# Fitting an antibody Fv to a Geomicrobium WYL domain

The site on this WYL domain-containing protein from Geomicrobium poses a mixed chemical problem. Exposed aromatic rings sit among lysines and arginines on a surface formed largely by strands and loops. A binder must cover the rings, accommodate the positive charge and find partners for exposed backbone groups. All structures and binding effects described here come from computation, not measurement.

Target sequence: MQTILENSCVKRQKLCMIYKSESGNFTKRVVLIQTYDDRLINAWCFKSQAYRRFLRKNILAIEPVNTYG

Starting antibody Fv: VH: QVHLVQSGSELKKPGASVKVSCKASGYGAKLKPVKWVRQAPGQGLEWMGWILAQILEPAYAQGFTGRFVFSLDTSVDTAFLEISSLKTEDTGIYYCATEEEIKVLVGEKDHDFIEVWGRGTLVTVSS VL: QSVLTQPPSASGTPGQSVNISCSGSSSNIGNNDVYWYQQLPGTAPKLLIYRNDLRQSGVPDRFSGSKSDTSASLAISGLRSEDEADYYCATDDDNSPVKLFGGGTKLTVL

The two are predicted to dock like this:
Amino acid sequence: MQTILENSCVKRQKLCMIYKSESGNFTKRVVLIQTYDDRLINAWCFKSQAYRRFLRKNILAIEPVNTYG
Amino acid sequence: QVHLVQSGSELKKPGASVKVSCKASGYGAKLKPVKWVRQAPGQGLEWMGWILAQILEPAYAQGFTGRFVFSLDTSVDTAFLEISSLKTEDTGIYYCATEEEIKVLVGEKDHDFIEVWGRGTLVTVSS
Amino acid sequence: QSVLTQPPSASGTPGQSVNISCSGSSSNIGNNDVYWYQQLPGTAPKLLIYRNDLRQSGVPDRFSGSKSDTSASLAISGLRSEDEADYYCATDDDNSPVKLFGGGTKLTVL
Repeated sequence: MQTILENSCVKRQKLCMIYKSESGNFTKRVVLIQTYDDRLINAWCFKSQAYRRFLRKNILAIEPVNTYG
Repeated sequence: QVHLVQSGSELKKPGASVKVSCKASGYGAKLKPVKWVRQAPGQGLEWMGWILAQILEPAYAQGFTGRFVFSLDTSVDTAFLEISSLKTEDTGIYYCATEEEIKVLVGEKDHDFIEVWGRGTLVTVSS
Repeated sequence: QSVLTQPPSASGTPGQSVNISCSGSSSNIGNNDVYWYQQLPGTAPKLLIYRNDLRQSGVPDRFSGSKSDTSASLAISGLRSEDEADYYCATDDDNSPVKLFGGGTKLTVL
């Protein structure tokens, strides 16, 4: 996870994330990491067109968006 | 407190171009996301798209994928909307909007921004 | 034609309540968050409600939002004359990188 977050932040790699919301729902989001620390990720959420904060503990899966085209 | 200052009204003829500016100012101003919205006279709101300072990769709504260009100059915290080959149906008010981060409440991880709007720029296209 | 359908007008008297509806589809309201905007005459839009039911800071608690299935509603209780405005729902859309606006509802306070 650490390398994936850093690549998104530095190299502008879009990430696909499965996130567990506080309501218990699972959502799939495409994000671009702006900043992060041990607890929180601040990322542009392409779905909501806004910067959102995500708890790292609530991230169930995260991977780079496929760039083959 | 961030606020957005938009350039003054424009009167243009069909076929001309216009460039509308949107400058972030005020305490702690940073121009990160910029969203553009059009409102034709007497009509509703239309999201035109957005541009993100982090990657300078604009996104456009389907009706705005041609003559409309978003850009940013982060050195002066200013966003621009350029409309080329103006048509009379381009007449309207063009708003810019951004977000301002506010203190996150404990336990409410998604309550962390206020949306800030400019006052709009009237663009009139007439013969 | 607007993908999100709102009644073109609504009315109420001071002190009463009004609901403004917004109807869409599974690809927009069904799968995505709903937002509500107020536009006072001659001014820029103002965000009232985001993520279906959360009020932006500074918005009075007499404004509330809800959604069910492919529909959303803005409720305004304790109507005041200053609530006379146009109200727009907006939502994200599975098929677009940009939000959609509803057609707007003109609220008259009689």

Residues are numbered sequentially along each chain, not by an antibody scheme. The starting design is the first lead, and each round modifies the current lead.

## 1. Heavy-chain E57Y + light-chain R51Y + K99H

After heavy-chain E57Y + light-chain R51Y + K99H, the binder is predicted to bind more loosely. In the lead, heavy-chain E57 grazes target K14, light-chain R51 lies against the like-charged target R52, and light-chain K99 hydrogen-bonds to target S48 and Q49. The variant cannot be placed reliably, so its contacts are unknown. Histidine may lack the reach of lysine, but no substitution can be blamed individually. The starting design remains the lead.

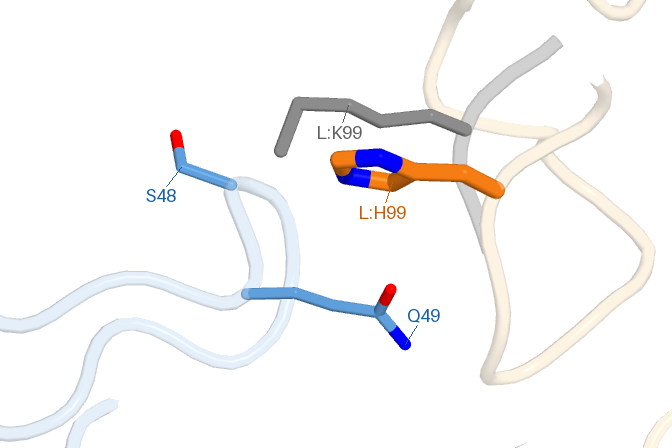
Light-chain K99H beside target S48 and Q49, with the old side chain gray, the new one orange and target residues blue. Dashes in these pictures mark polar contacts in a single prediction; the text counts only contacts that most of the models share.

## 2. Heavy-chain E99Q

Heavy-chain E99Q gives a binder that is predicted to be superior to the current lead. In CDR-H3, glutamate contacts target A50 and Y51 and hydrogen-bonds to the Y51 backbone. Glutamine keeps both interactions with Y51. A neutral amide is plausibly cheaper to bury than a carboxylate with no salt bridge to the target. Further along the loop, heavy-chain E108 gains a salt bridge to target K57, and heavy-chain D110 a hydrogen bond to target Y19. E99Q is carried forward.

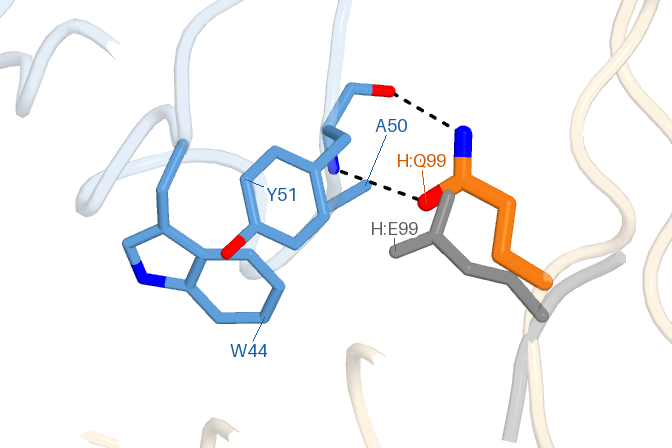
Heavy-chain E99Q with target W44, A50 and Y51.

## 3. Heavy-chain P33H + V104D + G107S

Next to the current lead, the heavy-chain P33H + V104D + G107S variant is modelled to bind better. In CDR-H1, proline touches target W44 and Y51, while histidine keeps only W44. In CDR-H3, V104 rests against target R53, whereas D104 makes a backbone hydrogen bond to it. S107 brushes R53, where glycine had no stable contact. Added negative charge may suit this basic patch, but the credit cannot be divided. All three substitutions join the lead.

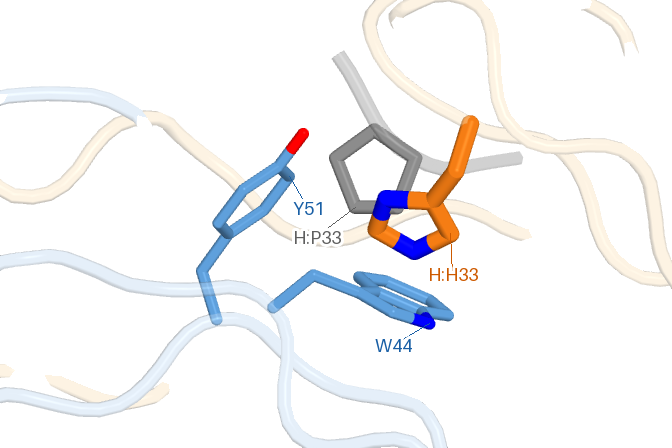
Heavy-chain P33H with target W44 and Y51.

## 4. Heavy-chain H33M

Heavy-chain H33M is expected to leave binding about the same. Methionine keeps the contact with target W44 and also reaches target Y51, but heavy-chain K32 and L52 lose their hold on that tyrosine. Coverage of the ring seems to be redistributed without being increased. H33 stays.

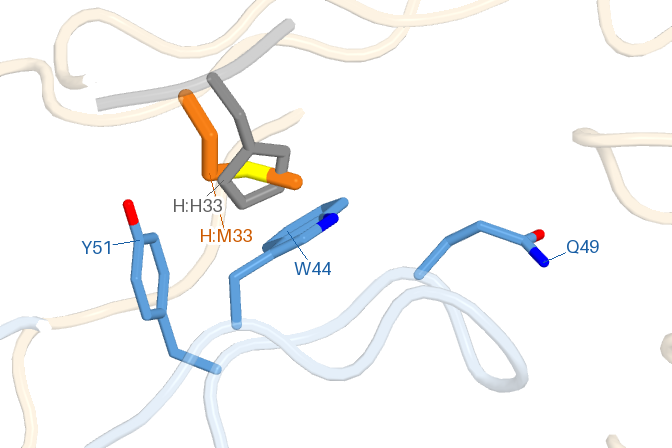
Heavy-chain H33M with target W44, Q49 and Y51.

## 5. Heavy-chain E57R

With heavy-chain E57R, the prediction is looser binding. Neither side chain at this CDR-H2 position holds a stable target contact, so contacts do not explain the loss. Reversing the charge near target K14 may add longer-range repulsion. E57 is kept.

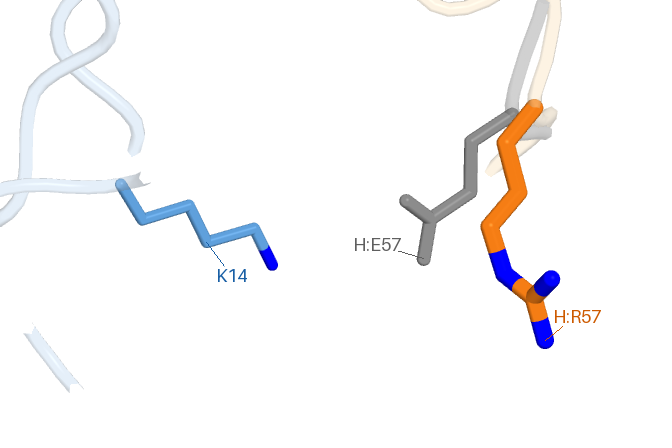
Heavy-chain E57R and target K14.

## 6. Heavy-chain W50E + D110Y + light-chain N32W

Heavy-chain W50E + D110Y + light-chain N32W makes the binder far inferior to the current lead in predicted binding. In the lead, heavy-chain W50 covers target W44, F46 and Q49, heavy-chain D110 skims target R53, and light-chain N32 hydrogen-bonds to target K47. No dependable binding geometry emerges for the variant. A carboxylate is a poor chemical match for an aromatic patch, although this round cannot separate the three effects. None is adopted.

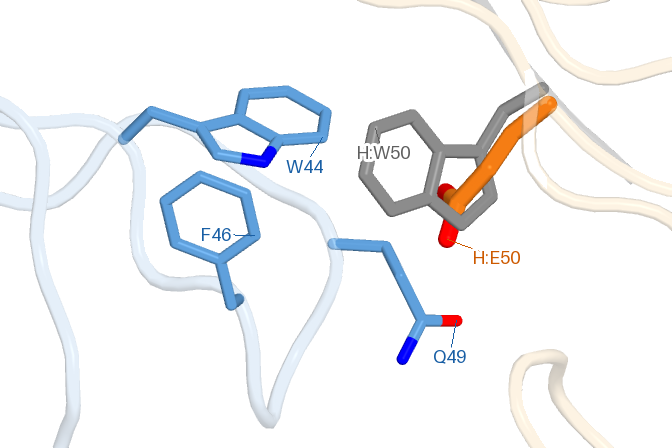
Heavy-chain W50E with target W44, F46 and Q49, the variant overlaid on the earlier design's pose.

## 7. Heavy-chain L52F

The heavy-chain L52F variant is computed to bind about as well as the current lead. Leucine and phenylalanine both lie against target W44 and Y51 from CDR-H2. Around them, heavy-chain Q54 trades its hydrogen bond to target R12 for one to target Q34, and heavy-chain K32 loses contact. The larger ring appears to fit without adding anything overall. L52 stays.

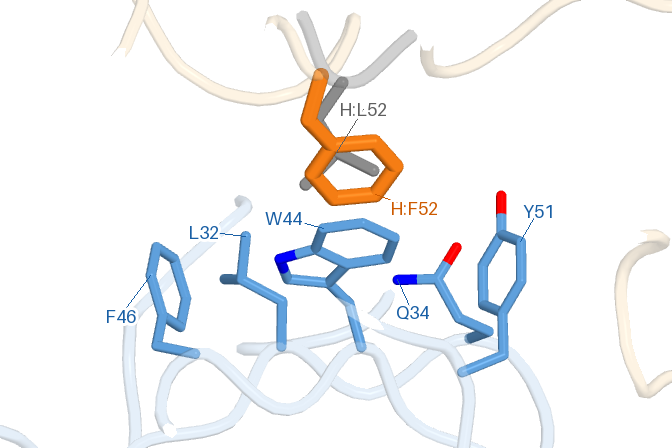
Heavy-chain L52F with target L32, Q34, W44, F46 and Y51.

## 8. Heavy-chain K32Y

Heavy-chain K32Y is expected to make little difference to binding. Lysine and tyrosine in this CDR-H1 position both rest against target Q34 and Y51. The lysine probably contributes through its hydrocarbon stem, a role that a ring can also fill. The lead is unchanged.

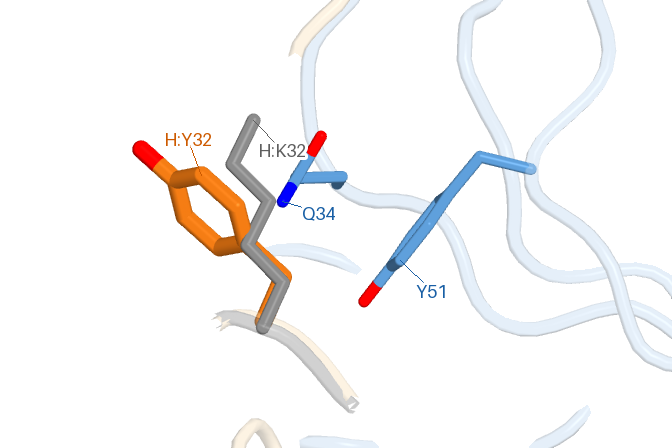
Heavy-chain K32Y with target Q34 and Y51.

## 9. Heavy-chain L52I

After heavy-chain L52I, predicted binding is much as before. Isoleucine retains the contact with target W44 but gives up Y51. Together with L52F, this suggests that hydrophobic cover of W44 matters more here than exact shape. Leucine is retained.

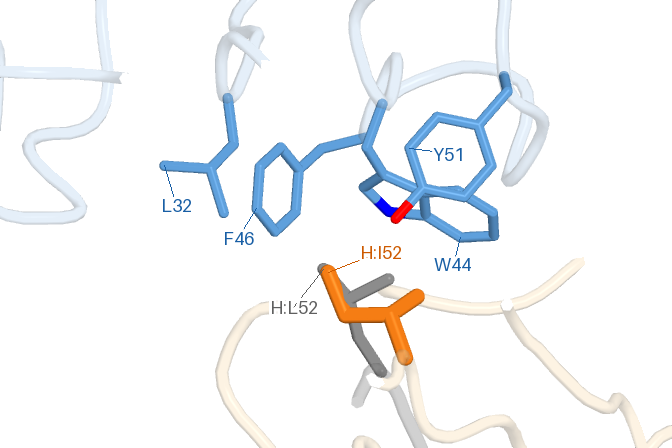
Heavy-chain L52I with target L32, W44, F46 and Y51.

## 10. Heavy-chain Q54I

Heavy-chain Q54I leaves the binder on par with the current lead in predicted binding. This CDR-H2 glutamine hydrogen-bonds to target R12, Y51 and the I33 backbone. Isoleucine loses those bonds and simply nestles against target R12 and L32. Polar groups must shed water to bond, so the network may be worth no more than nonpolar contact. Q54 stays.

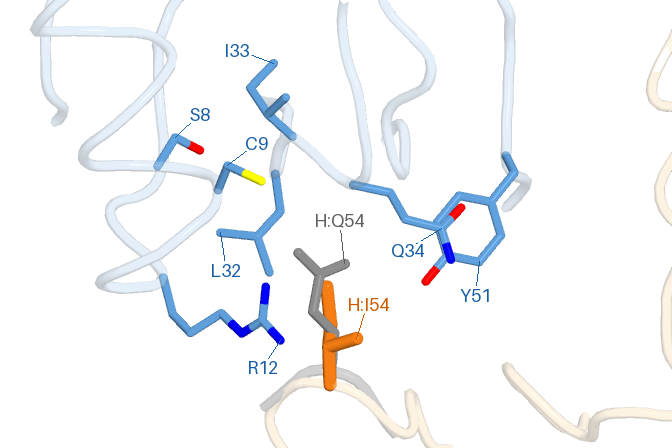
Heavy-chain Q54I with target S8, C9, R12, L32, I33, Q34 and Y51.

## 11. Light-chain D92E

Compared with the current lead, the light-chain D92E variant is predicted to bind better. The CDR-L3 aspartate makes only glancing contact with target K47, S48 and Q49. Glutamate settles against K47 and S48 and hydrogen-bonds to S48. Since the charge is unchanged, the benefit probably comes from the reach of the extra methylene. D92E enters the lead.

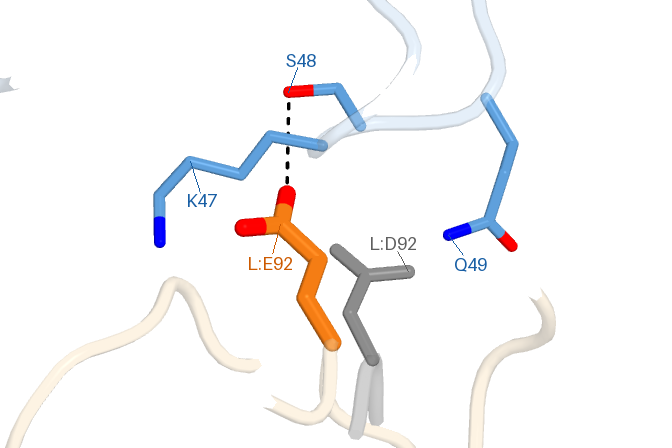
Light-chain D92E with target K47, S48 and Q49.

## 12. Heavy-chain W50S

Heavy-chain W50S is expected to weaken binding greatly. Serine hydrogen-bonds to target Q49 but abandons the tryptophan's contacts with target W44 and F46. New salt bridges, from light-chain D33 to target R29 and R52 and from light-chain D94 to target K47, do not make up the loss. With round 6, this points to the broad indole surface as an anchor of the interface. W50 is kept.

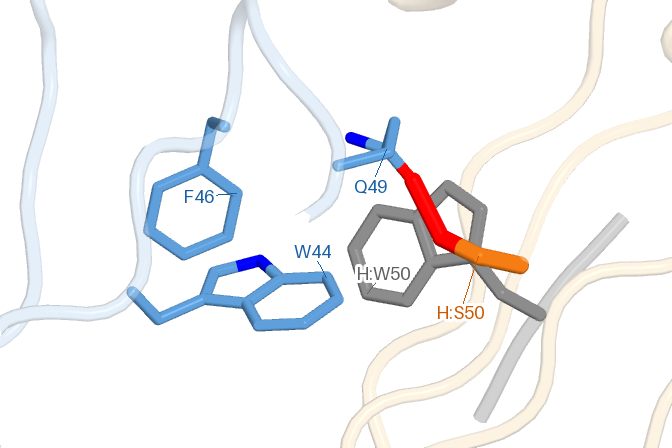
Heavy-chain W50S with target W44, F46 and Q49.

## 13. Heavy-chain D104T

After heavy-chain D104T, the binder is modelled to bind about as before. The backbone hydrogen bond to target R53 fades to a marginal contact. The aspartate's charge therefore seems dispensable, which argues against it as the sole cause of the gain in round 3. D104 remains.

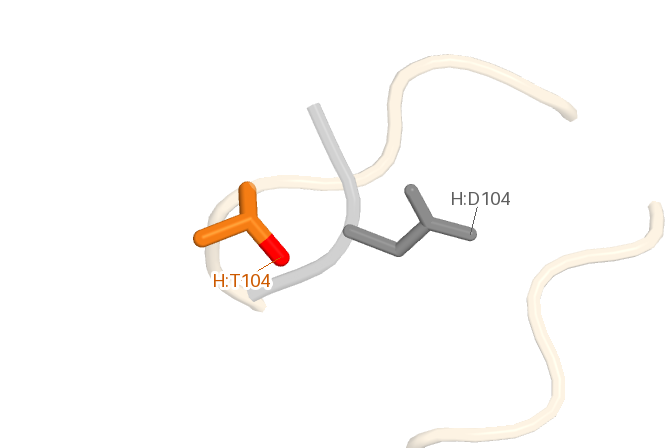
Heavy-chain D104T, with no target residue near enough to be drawn.

## 14. Heavy-chain S107R + E108D + light-chain P97W

Heavy-chain S107R + E108D + light-chain P97W yields a binder predicted to be inferior to the current lead. Heavy-chain R107 loses the serine's faint contact with target R53, and the shorter D108 no longer forms salt bridges to target R39 and K57. Light-chain W97 reaches target F46 and K47 but lacks the proline's backbone hydrogen bond to target Q49. Light-chain K99 also loses its bond to target S48. Any of these could contribute, and the set is dropped.

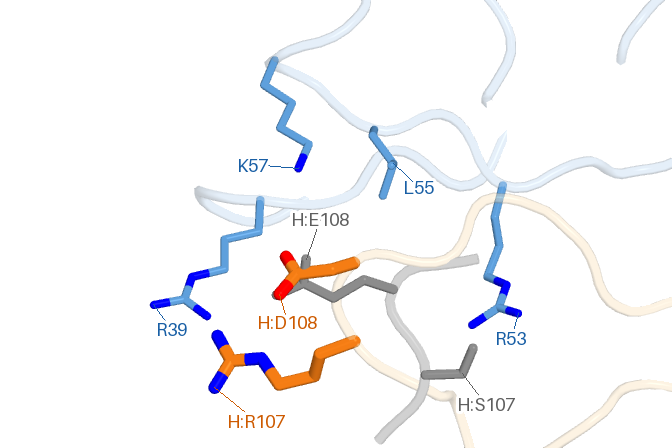
Heavy-chain S107R + E108D with target R39, R53, L55 and K57.

## 15. Heavy-chain K32Q

Next to the current lead, the heavy-chain K32Q variant is predicted to bind about equally well. Glutamine keeps the contact with target Y51 and loses Q34. Since lysine, tyrosine and glutamine perform alike, charge seems unimportant at this position. K32 stays.

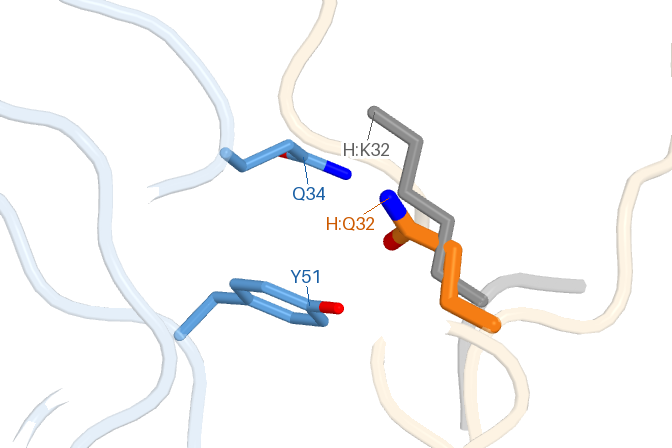
Heavy-chain K32Q with target Q34 and Y51.

## 16. Heavy-chain I102T

Heavy-chain I102T is expected to leave binding essentially unchanged. In CDR-H3, nonpolar contact with target R53 gives way to a hydrogen bond. Arginine offers both a hydrocarbon stem and a polar tip, which may explain the even trade. The lead keeps I102.

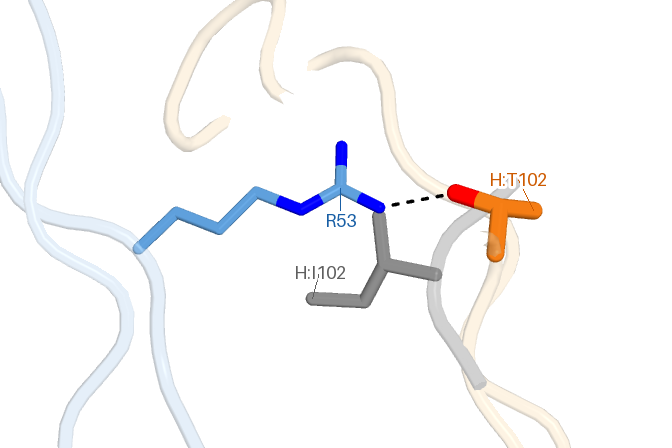
Heavy-chain I102T with target R53.

## 17. Light-chain N32R

After light-chain N32R, the binder is predicted to hold the target more loosely. The CDR-L1 asparagine hydrogen-bonds to target K47, while arginine merely lies against it, probably at the cost of repulsion between like charges. The links from heavy-chain E108 to target K57 and from light-chain E92 to target S48 also vanish. They do so in rounds 13, 15 and 16 as well, which makes them a poor explanation here. N32 is kept.

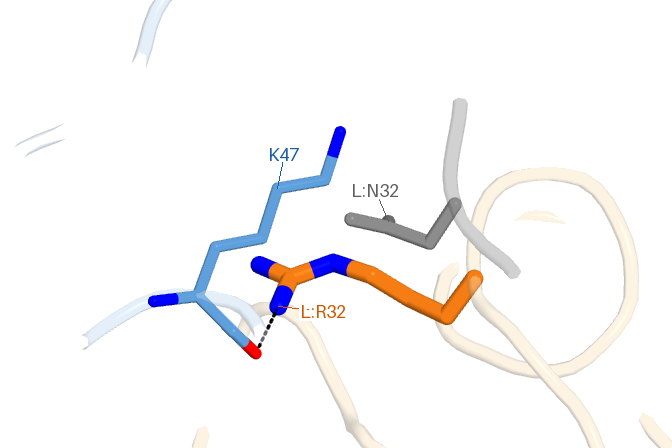
Light-chain N32R with target K47.

## What this target wants from a binder

The best design is the lead from round 11, carrying heavy-chain P33H + E99Q + V104D + G107S and light-chain D92E. It is predicted to bind far better than the start, with moderate confidence in the modelled interface.

Final Fv: VH: QVHLVQSGSELKKPGASVKVSCKASGYGAKLKHVKWVRQAPGQGLEWMGWILAQILEPAYAQGFTGRFVFSLDTSVDTAFLEISSLKTEDTGIYYCATQEEIKDLVSEKDHDFIEVWGRGTLVTVSS VL: QSVLTQPPSASGTPGQSVNISCSGSSSNIGNNDVYWYQQLPGTAPKLLIYRNDLRQSGVPDRFSGSKSDTSASLAISGLRSEDEADYYCATEDDNSPVKLFGGGTKLTVL

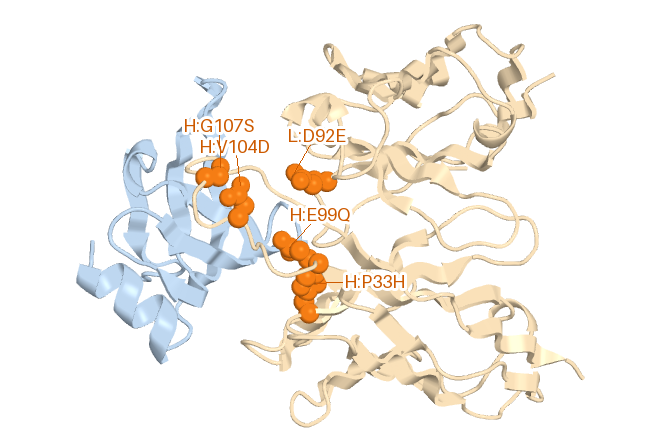
The final complex, with the target pale blue, the binder pale orange and side chains that differ from the start as orange spheres.

Above all, the predictions favor keeping a large aromatic residue, tryptophan, at heavy-chain 50 over target W44 and F46. Beside it, heavy-chain 52 accepts several hydrophobic shapes, and heavy-chain 99 prefers a neutral amide to an acid at the target Y51 backbone.

Along target K47 to Q49, the favored partners are polar and well matched in length: glutamate at light-chain 92 and asparagine at light-chain 32. Light-chain P97 and K99 supply hydrogen bonds there, and heavy-chain E108 and D112 pair with target R39, K57 and R53, although none of these four is tested alone. Heavy-chain 32, 33, 54, 102 and 104 tolerate the single alternatives tried, without predicted gain.

The predictions argue against small or charged replacements for heavy-chain W50, and against arginine at heavy-chain 57 or light-chain 32, near the target's lysines. They also caution against judging a design by its new hydrogen bonds and salt bridges, which fail to compensate when the aromatic patch loses its tryptophan cover.